# Fitting a minibinder to the helical face of a DUF86 domain-containing protein

This site on a DUF86 domain-containing protein posed a problem of mixed chemistry. Leucines, valines and aromatic rings lay among acidic and basic side chains, so a binder had to cover greasy surface without stranding the charges beside it. The structures described here were computed, as was the direction of every change in binding, and none was checked by experiment.

Target sequence: MSRDDAYLLDLLLMAKDAHEFTKNQTRESFLSDRKGQYAVIRCLEVIGEVSKRLSPETIRRFSSIEWSSMARMRDMLIHSYGKVDLDEIWDTVKEDIPHLIATLEPCIDEFERQ

Starting binder, 66 residues: SQEKEDAFQLHVAKNLLAKAKEAVAKGNKRFAKRLYKIAKRTKENFDDPEARAVLQEIIDFGEENQ

Folding the sequences together gives this model.
Amino acid sequence: MSRDDAYLLDLLLMAKDAHEFTKNQTRESFLSDRKGQYAVIRCLEVIGEVSKRLSPETIRRFSSIEWSSMARMRDMLIHSYGKVDLDEIWDTVKEDIPHLIATLEPCIDEFERQ
Amino acid sequence: SQEKEDAFQLHVAKNLLAKAKEAVAKGNKRFAKRLYKIAKRTKENFDDPEARAVLQEIIDFGEENQ
Repeated sequence: MSRDDAYLLDLLLMAKDAHEFTKNQTRESFLSDRKGQYAVIRCLEVIGEVSKRLSPETIRRFSSIEWSSMARMRDMLIHSYGKVDLDEIWDTVKEDIPHLIATLEPCIDEFERQ
Repeated sequence: SQEKEDAFQLHVAKNLLAKAKEAVAKGNKRFAKRLYKIAKRTKENFDDPEARAVLQEIIDFGEENQ
């Protein structure tokens, strides 16, 4: 699916932004950084939205990524009515986002060689 | 719904356009070319005409900065 390439690039960019926004923080500083929280939450929402829209072929191609977990995170964020679990958001960014970047970044370069 | 899907397509396209402009402004020619190539390859697979127009703007921007 060639539309998926654009979706994956946007997702990768959002993952990189989430990493960049938090790389010099501690959990404590993030939990008191309202502006950074909103920026990271937006990144995770987009990542989850993309995860729900990727073709079965793309899901199989990147089967090491927990796409359903990313979609569930987005659903939690939009239904929380401002009562988001900031510790869970921090954990997602520090524990799950690095794998997402490492998996997709090399493959984006392959898109250029087509 | 189709309206929600169209809005998401437009959102993706606008994000990619913003990133293309940032890449050129920062002198990141390799990444700017990557965005150009993705836009060229994917534009016709977007359903929303407005999203396709934004992807075309990425293409035009990339051609102007080559």

The binder met the target with two helices and a loop. Each mutant was built on the best design so far, the incumbent, and compared with it.

## 1. H11Q/N45D

Binder His11, in helix 1, hydrogen-bonded to target Arg42 and lay against Val46. Binder Asn45, in helix 2, hydrogen-bonded to target Ser2 and touched Arg3. The mutant was predicted to bind better and became the incumbent.

Gln11 kept the bond to Arg42, while Asp45 kept both old contacts and added a backbone hydrogen bond to Arg3. Binder Arg41 lost its salt bridge to target Asp5. An acid may have suited the arginine-bearing start of the target chain, though neither swap was tested alone.

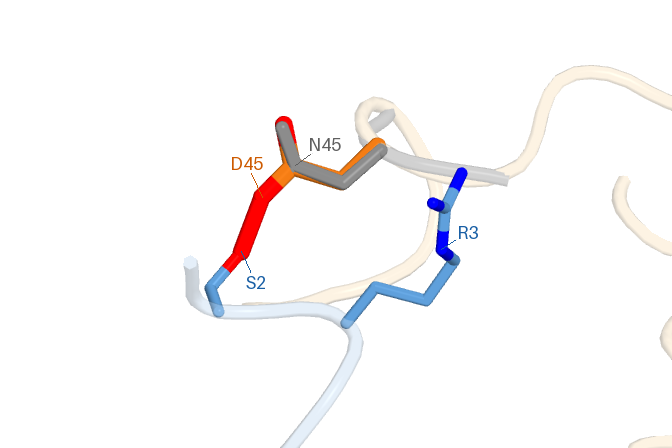
N45D beside target Ser2 and Arg3, with the old side chain gray, the new one orange and target residues blue. Each close-up shows one of several predicted models, with close polar atoms joined by dashes; the text follows the consensus of the predictions, so the two can differ.

## 2. Q11E/I38R

Binder Gln11 bonded to target Arg42, and Ile38, in helix 2, nestled against target Asp5, Ala6, Leu9 and Phe111. This pair ranked far worse, and no reliable binding mode emerged. Forcing a long, charged arginine into a largely nonpolar patch was the likelier cause, but Glu11 could have contributed.

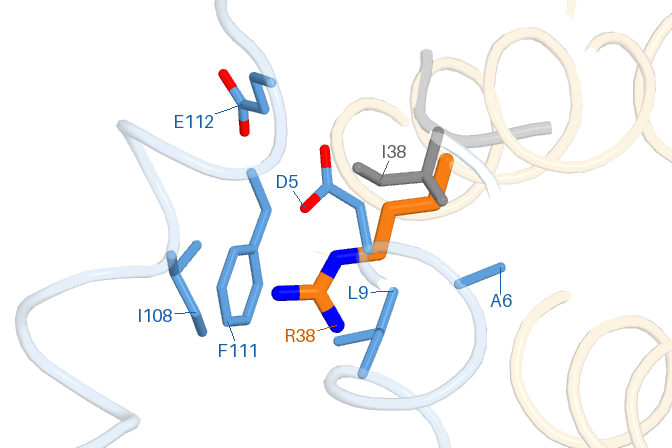
I38R superposed on the earlier design's pose, among target Asp5, Ala6, Leu9 and Phe111.

## 3. F31L/F46Q

Binder Phe31, in helix 2, touched target Leu13, while the loop's Phe46 covered target Arg3, Ala6 and Tyr7. The mutant was inferior by the score.

Leu31 still reached Leu13, but Gln46 found no lasting partner, and binder Thr42 lost its packing against target Arg3 and Ala6. This pointed to the missing ring at 46, without proving it responsible.

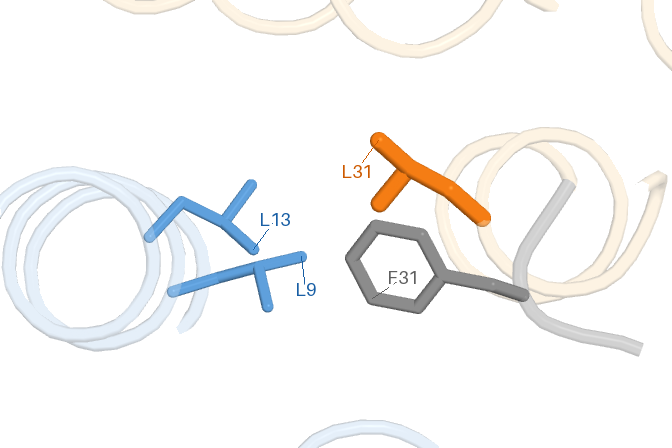
F31L near target Leu9 and Leu13.

## 4. Q11A/K37R

Binder Gln11 held its hydrogen bond to target Arg42, whereas Lys37, in helix 2, only grazed target Glu112. Predicted binding was worse.

Ala11 made no consistent contact, and Arg37 engaged Glu112 no more than lysine had. Losing the polar group at 11 may have mattered, but the two effects could not be separated.

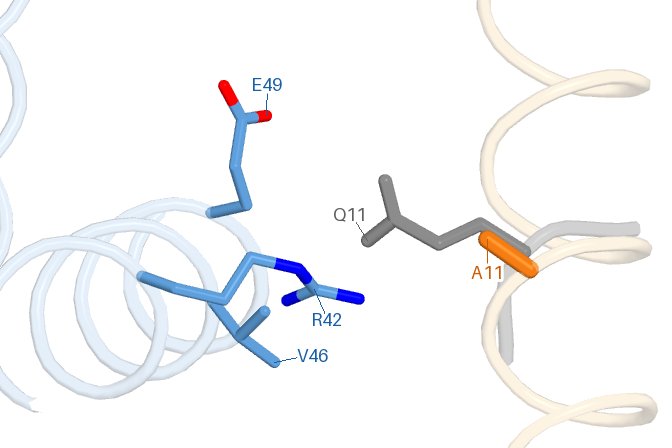
Q11A opposite target Arg42, Val46 and Glu49.

## 5. K14Q

Binder Lys14, in helix 1, had no persistent contact with the target. The mutant ranked about the same, so the incumbent stayed. Gln14 was equally detached, which probably explained why removing the charge mattered so little.

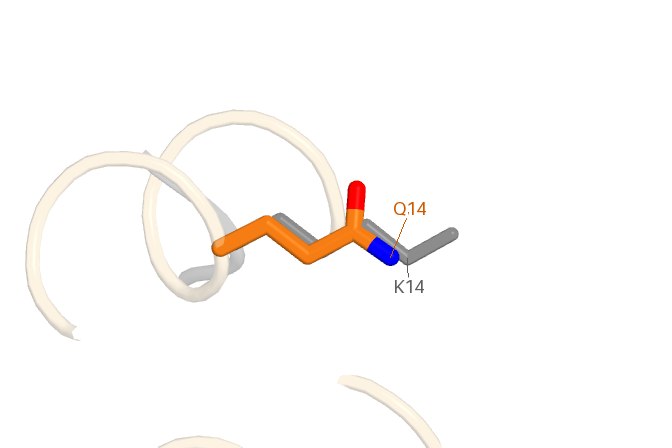
K14Q, with no target residue near enough to be drawn.

## 6. K19L/D45T

Binder Lys19, in helix 1, lay across target Leu13 and paired with Asp17, while Asp45 bonded to target Ser2 and Arg3. The mutant was far inferior by the score and could not be docked with confidence.

Leucine offered Asp17 no polar partner, and threonine brought a neutral, β-branched side chain that helices tend to disfavor. Either could have undermined the complex.

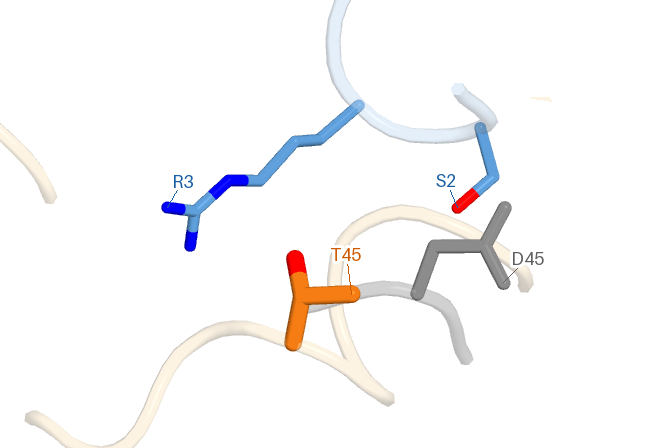
D45T beside target Ser2 and Arg3.

## 7. Q11S/D47E

Binder Gln11 bonded to target Arg42, and Asp47, in the loop, formed a salt bridge with target Arg3. Predicted binding was essentially unchanged, and neither swap was kept.

Glu47 preserved the bridge, Ser11 lost contact, and binder Arg41 regained its pairing with target Asp5. The bond to Arg42 therefore seemed dispensable, or at least easily offset.

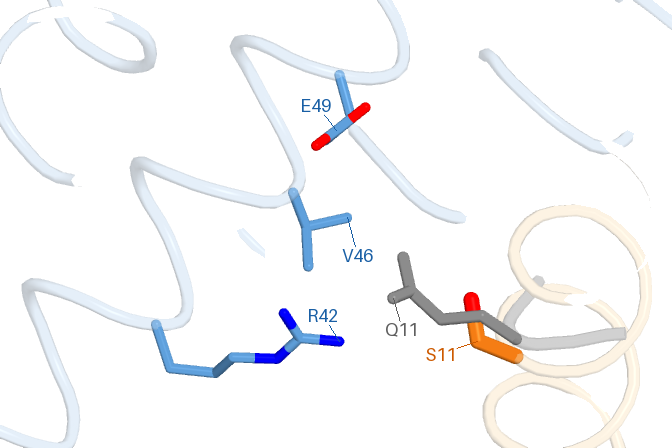
Q11S opposite target Arg42, Val46 and Glu49.

## 8. Q9N/K37L

Binder Gln9, in helix 1, brushed target Arg3 and Tyr7, and Lys37 brushed target Glu112. The mutant ranked roughly level with the incumbent, which was retained.

Asn9 hydrogen-bonded to Tyr7 and Leu37 leaned on Glu112. Salt bridges appeared elsewhere, but binder Arg34 approached the like-charged target Lys16. The gains may have been cancelled, or been too peripheral to count.

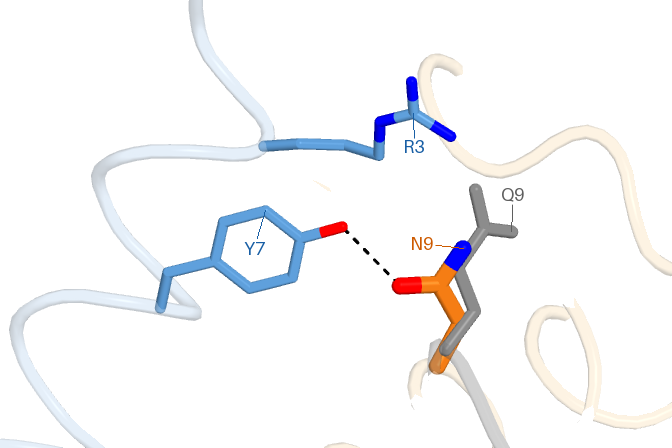
Q9N near target Arg3 and Tyr7.

## 9. D47F

Binder Asp47 paired with target Arg3. With phenylalanine in its place, the design was predicted to bind worse.

The ring never settled on the target, and new bonds from binder Gln9 to target Tyr7 and binder Arg41 to target Asp5 did not compensate. Since glutamate had been tolerated, this position apparently called for negative charge.

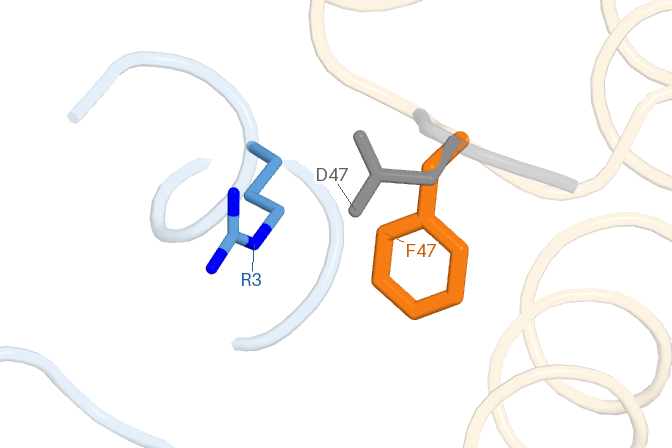
D47F beside target Arg3.

## 10. N15D

Binder Asn15, in helix 1, rested on target Asp10 and hydrogen-bonded to it. The mutant ranked worse.

Asp15 gained a salt bridge to target Arg42 but put its charge next to Asp10, and binder Leu16 and Ile38 lost some packing. An amide can donate a hydrogen bond to a carboxylate, whereas a second carboxylate repels it, which probably outweighed the new bridge.

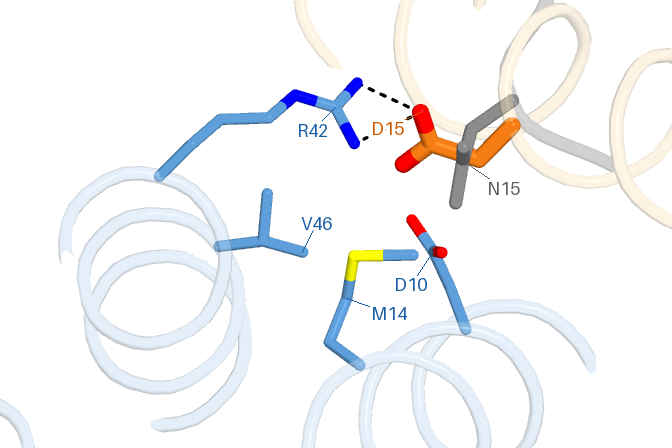
N15D among target Asp10, Met14, Arg42 and Val46.

## 11. F31K

Binder Phe31 rested against target Leu13. The lysine mutant was superior by the score and took over as incumbent.

Lys31 scarcely reached Leu13, but binder Arg34 now touched target Leu9 and paired with Glu105, albeit close to Lys16. Removing the ring may have let Arg34 reposition, or positive charge may have suited the nearby acids. The lysine's own contacts did not explain the gain.

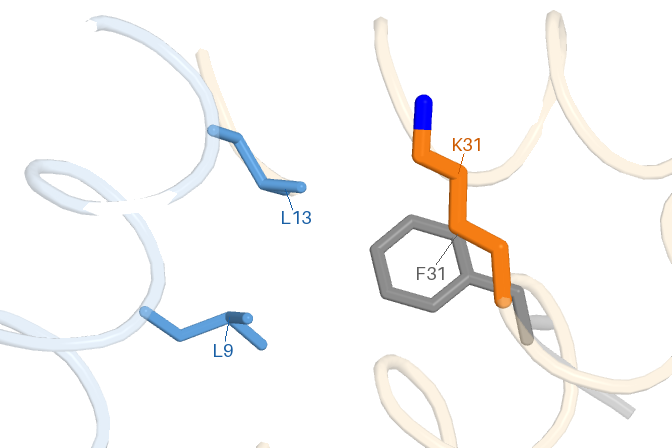
F31K near target Leu9 and Leu13.

## 12. E5R/L35F

Binder Glu5, in helix 1, paired with target Arg53, and Leu35, in helix 2, sat against target Leu9. Predicted binding was far worse, with no trustworthy placement of the binder.

The charge reversal would have set arginine against arginine, and the larger ring might have crowded Leu9. Both explanations remained open.

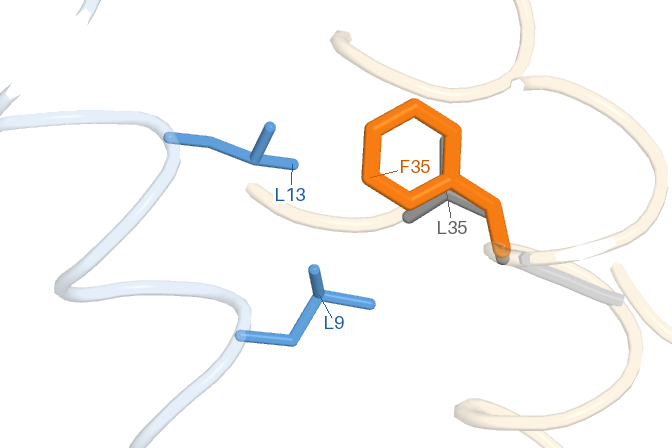
L35F overlaid on the earlier design's pose, near target Leu9 and Leu13.

## 13. R41L/D45E

Binder Arg41, in helix 2, skimmed target Ser2, Phe111, Glu112 and Arg113, while Asp45 bonded to target Ser2 and Arg3. This combination ranked far worse and left the binding mode uncertain.

Glutamate kept the charge but added length, perhaps too much for the fit against Ser2. Alternatively, leucine may have been ill suited to the polar chain ends around position 41.

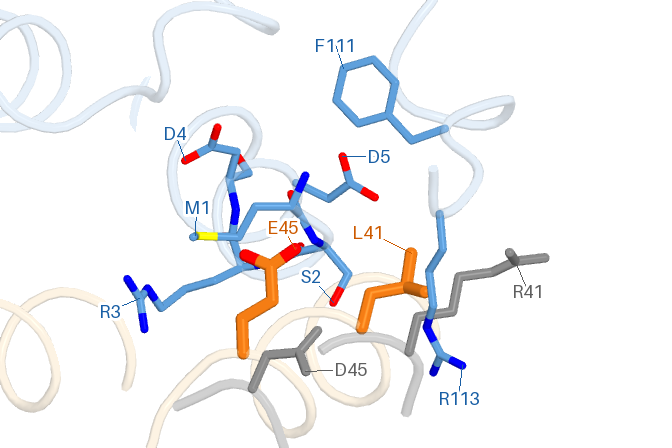
R41L/D45E placed on the earlier design's pose, near target Ser2, Arg3, Asp5 and Phe111.

## 14. K37L

In the current incumbent, binder Lys37 had no stable target partner. The mutant was about equal by the score and was not adopted. Leu37 again touched target Glu112, but a hydrocarbon beside a charged side chain presumably gained little.

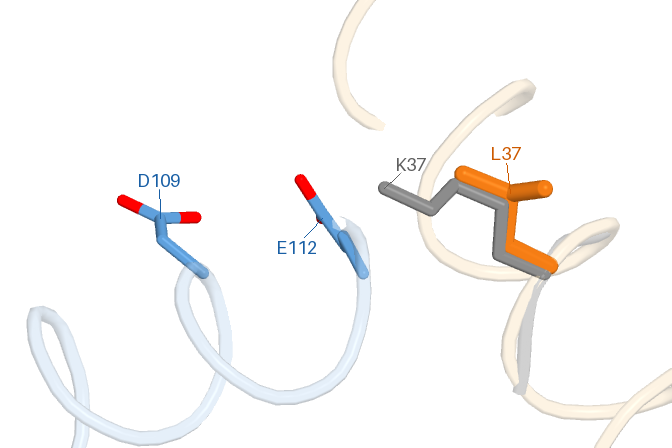
K37L near target Asp109 and Glu112.

## 15. K19Y/R34I

Binder Lys19 contacted target Leu13 and Asp17. Binder Arg34, in helix 2, touched target Leu9 and Ile108 and bridged to Glu105 and Asp109, but sat near Lys16. The mutant was predicted to bind better and became the incumbent.

Tyr19 spread over target Leu13, Met14 and Asp17, hydrogen-bonding to Asp17 and to the backbone of the other two. Ile34 met Leu9 and Glu112, giving up the bridges but also the like-charge contact. Binder Arg30 and Lys37 both engaged target Glu112. Broader packing and less repulsion plausibly helped, though the credit could not be divided.

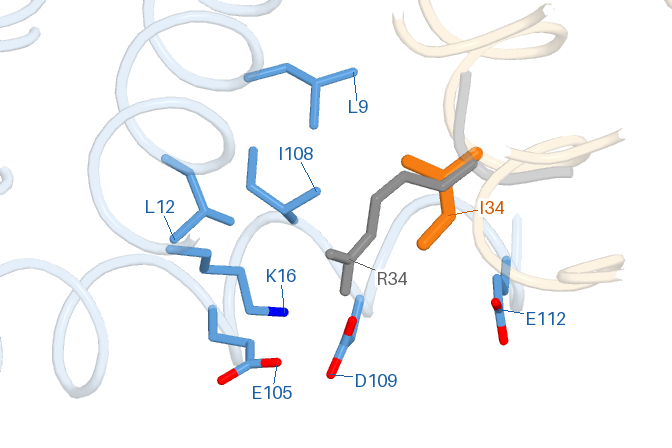
R34I among target Leu9, Lys16, Glu105, Asp109 and Glu112.

## 16. R41Q

Binder Arg41 now lay against target Met1 and Phe111. The mutant ranked about the same and was not carried forward. Gln41 touched the same residues, suggesting that a long polar side chain sufficed without the charge.

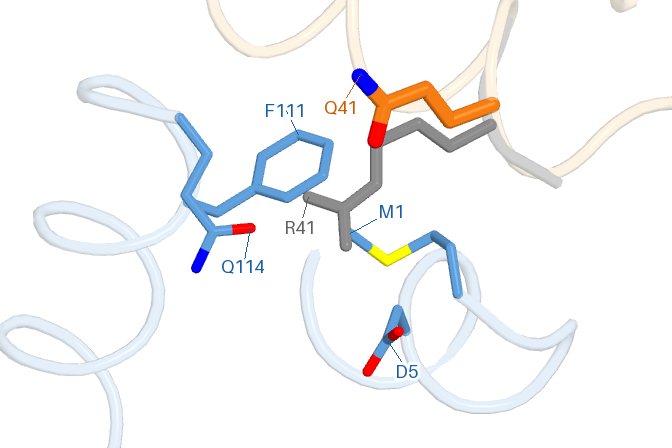
R41Q near target Met1, Asp5, Phe111 and Gln114.

## What the predictions favored

The best design was mutant 15, which carried H11Q/K19Y/F31K/R34I/N45D. It ranked far better than the start, with a confidently predicted interface.

Final binder: SQEKEDAFQLQVAKNLLAYAKEAVAKGNKRKAKILYKIAKRTKEDFDDPEARAVLQEIIDFGEENQ

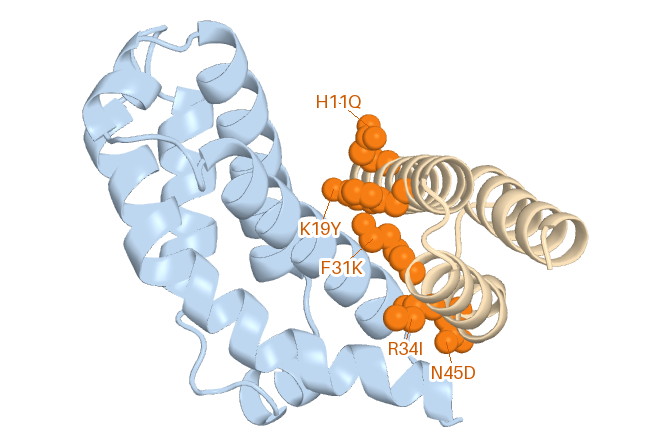
The final complex, with the target pale blue, the binder pale orange and side chains that differ from the start as orange spheres.

The modelled interface rested on nonpolar binder side chains. Leu16, Ile34, Leu35 and Ile38 surrounded target Leu9, while Phe8, Val12 and Phe46 covered target Tyr7. Of these, positions 8, 12 and 16 were never varied.

Around that core, the predictions favored matched polar groups on the binder: an amide at 15 for target Asp10 and an acid at 47 for target Arg3. Lysine at 31 also beat phenylalanine. With evidence only from paired swaps, they favored tyrosine at 19 for target Leu13 and Asp17, aspartate at 45 for target Ser2 and Arg3, and glutamate at 5 for target Arg53. Binder positions 14 and 37 appeared permissive, and 41 accepted glutamine.

The predictions argued against an acid facing target Asp10 and against leaving target Arg3 without its partner at 47. More tentatively, they disfavored charge at binder position 38, extra bulk at 35, loss of the ring at 46, and a longer or branched side chain at 45.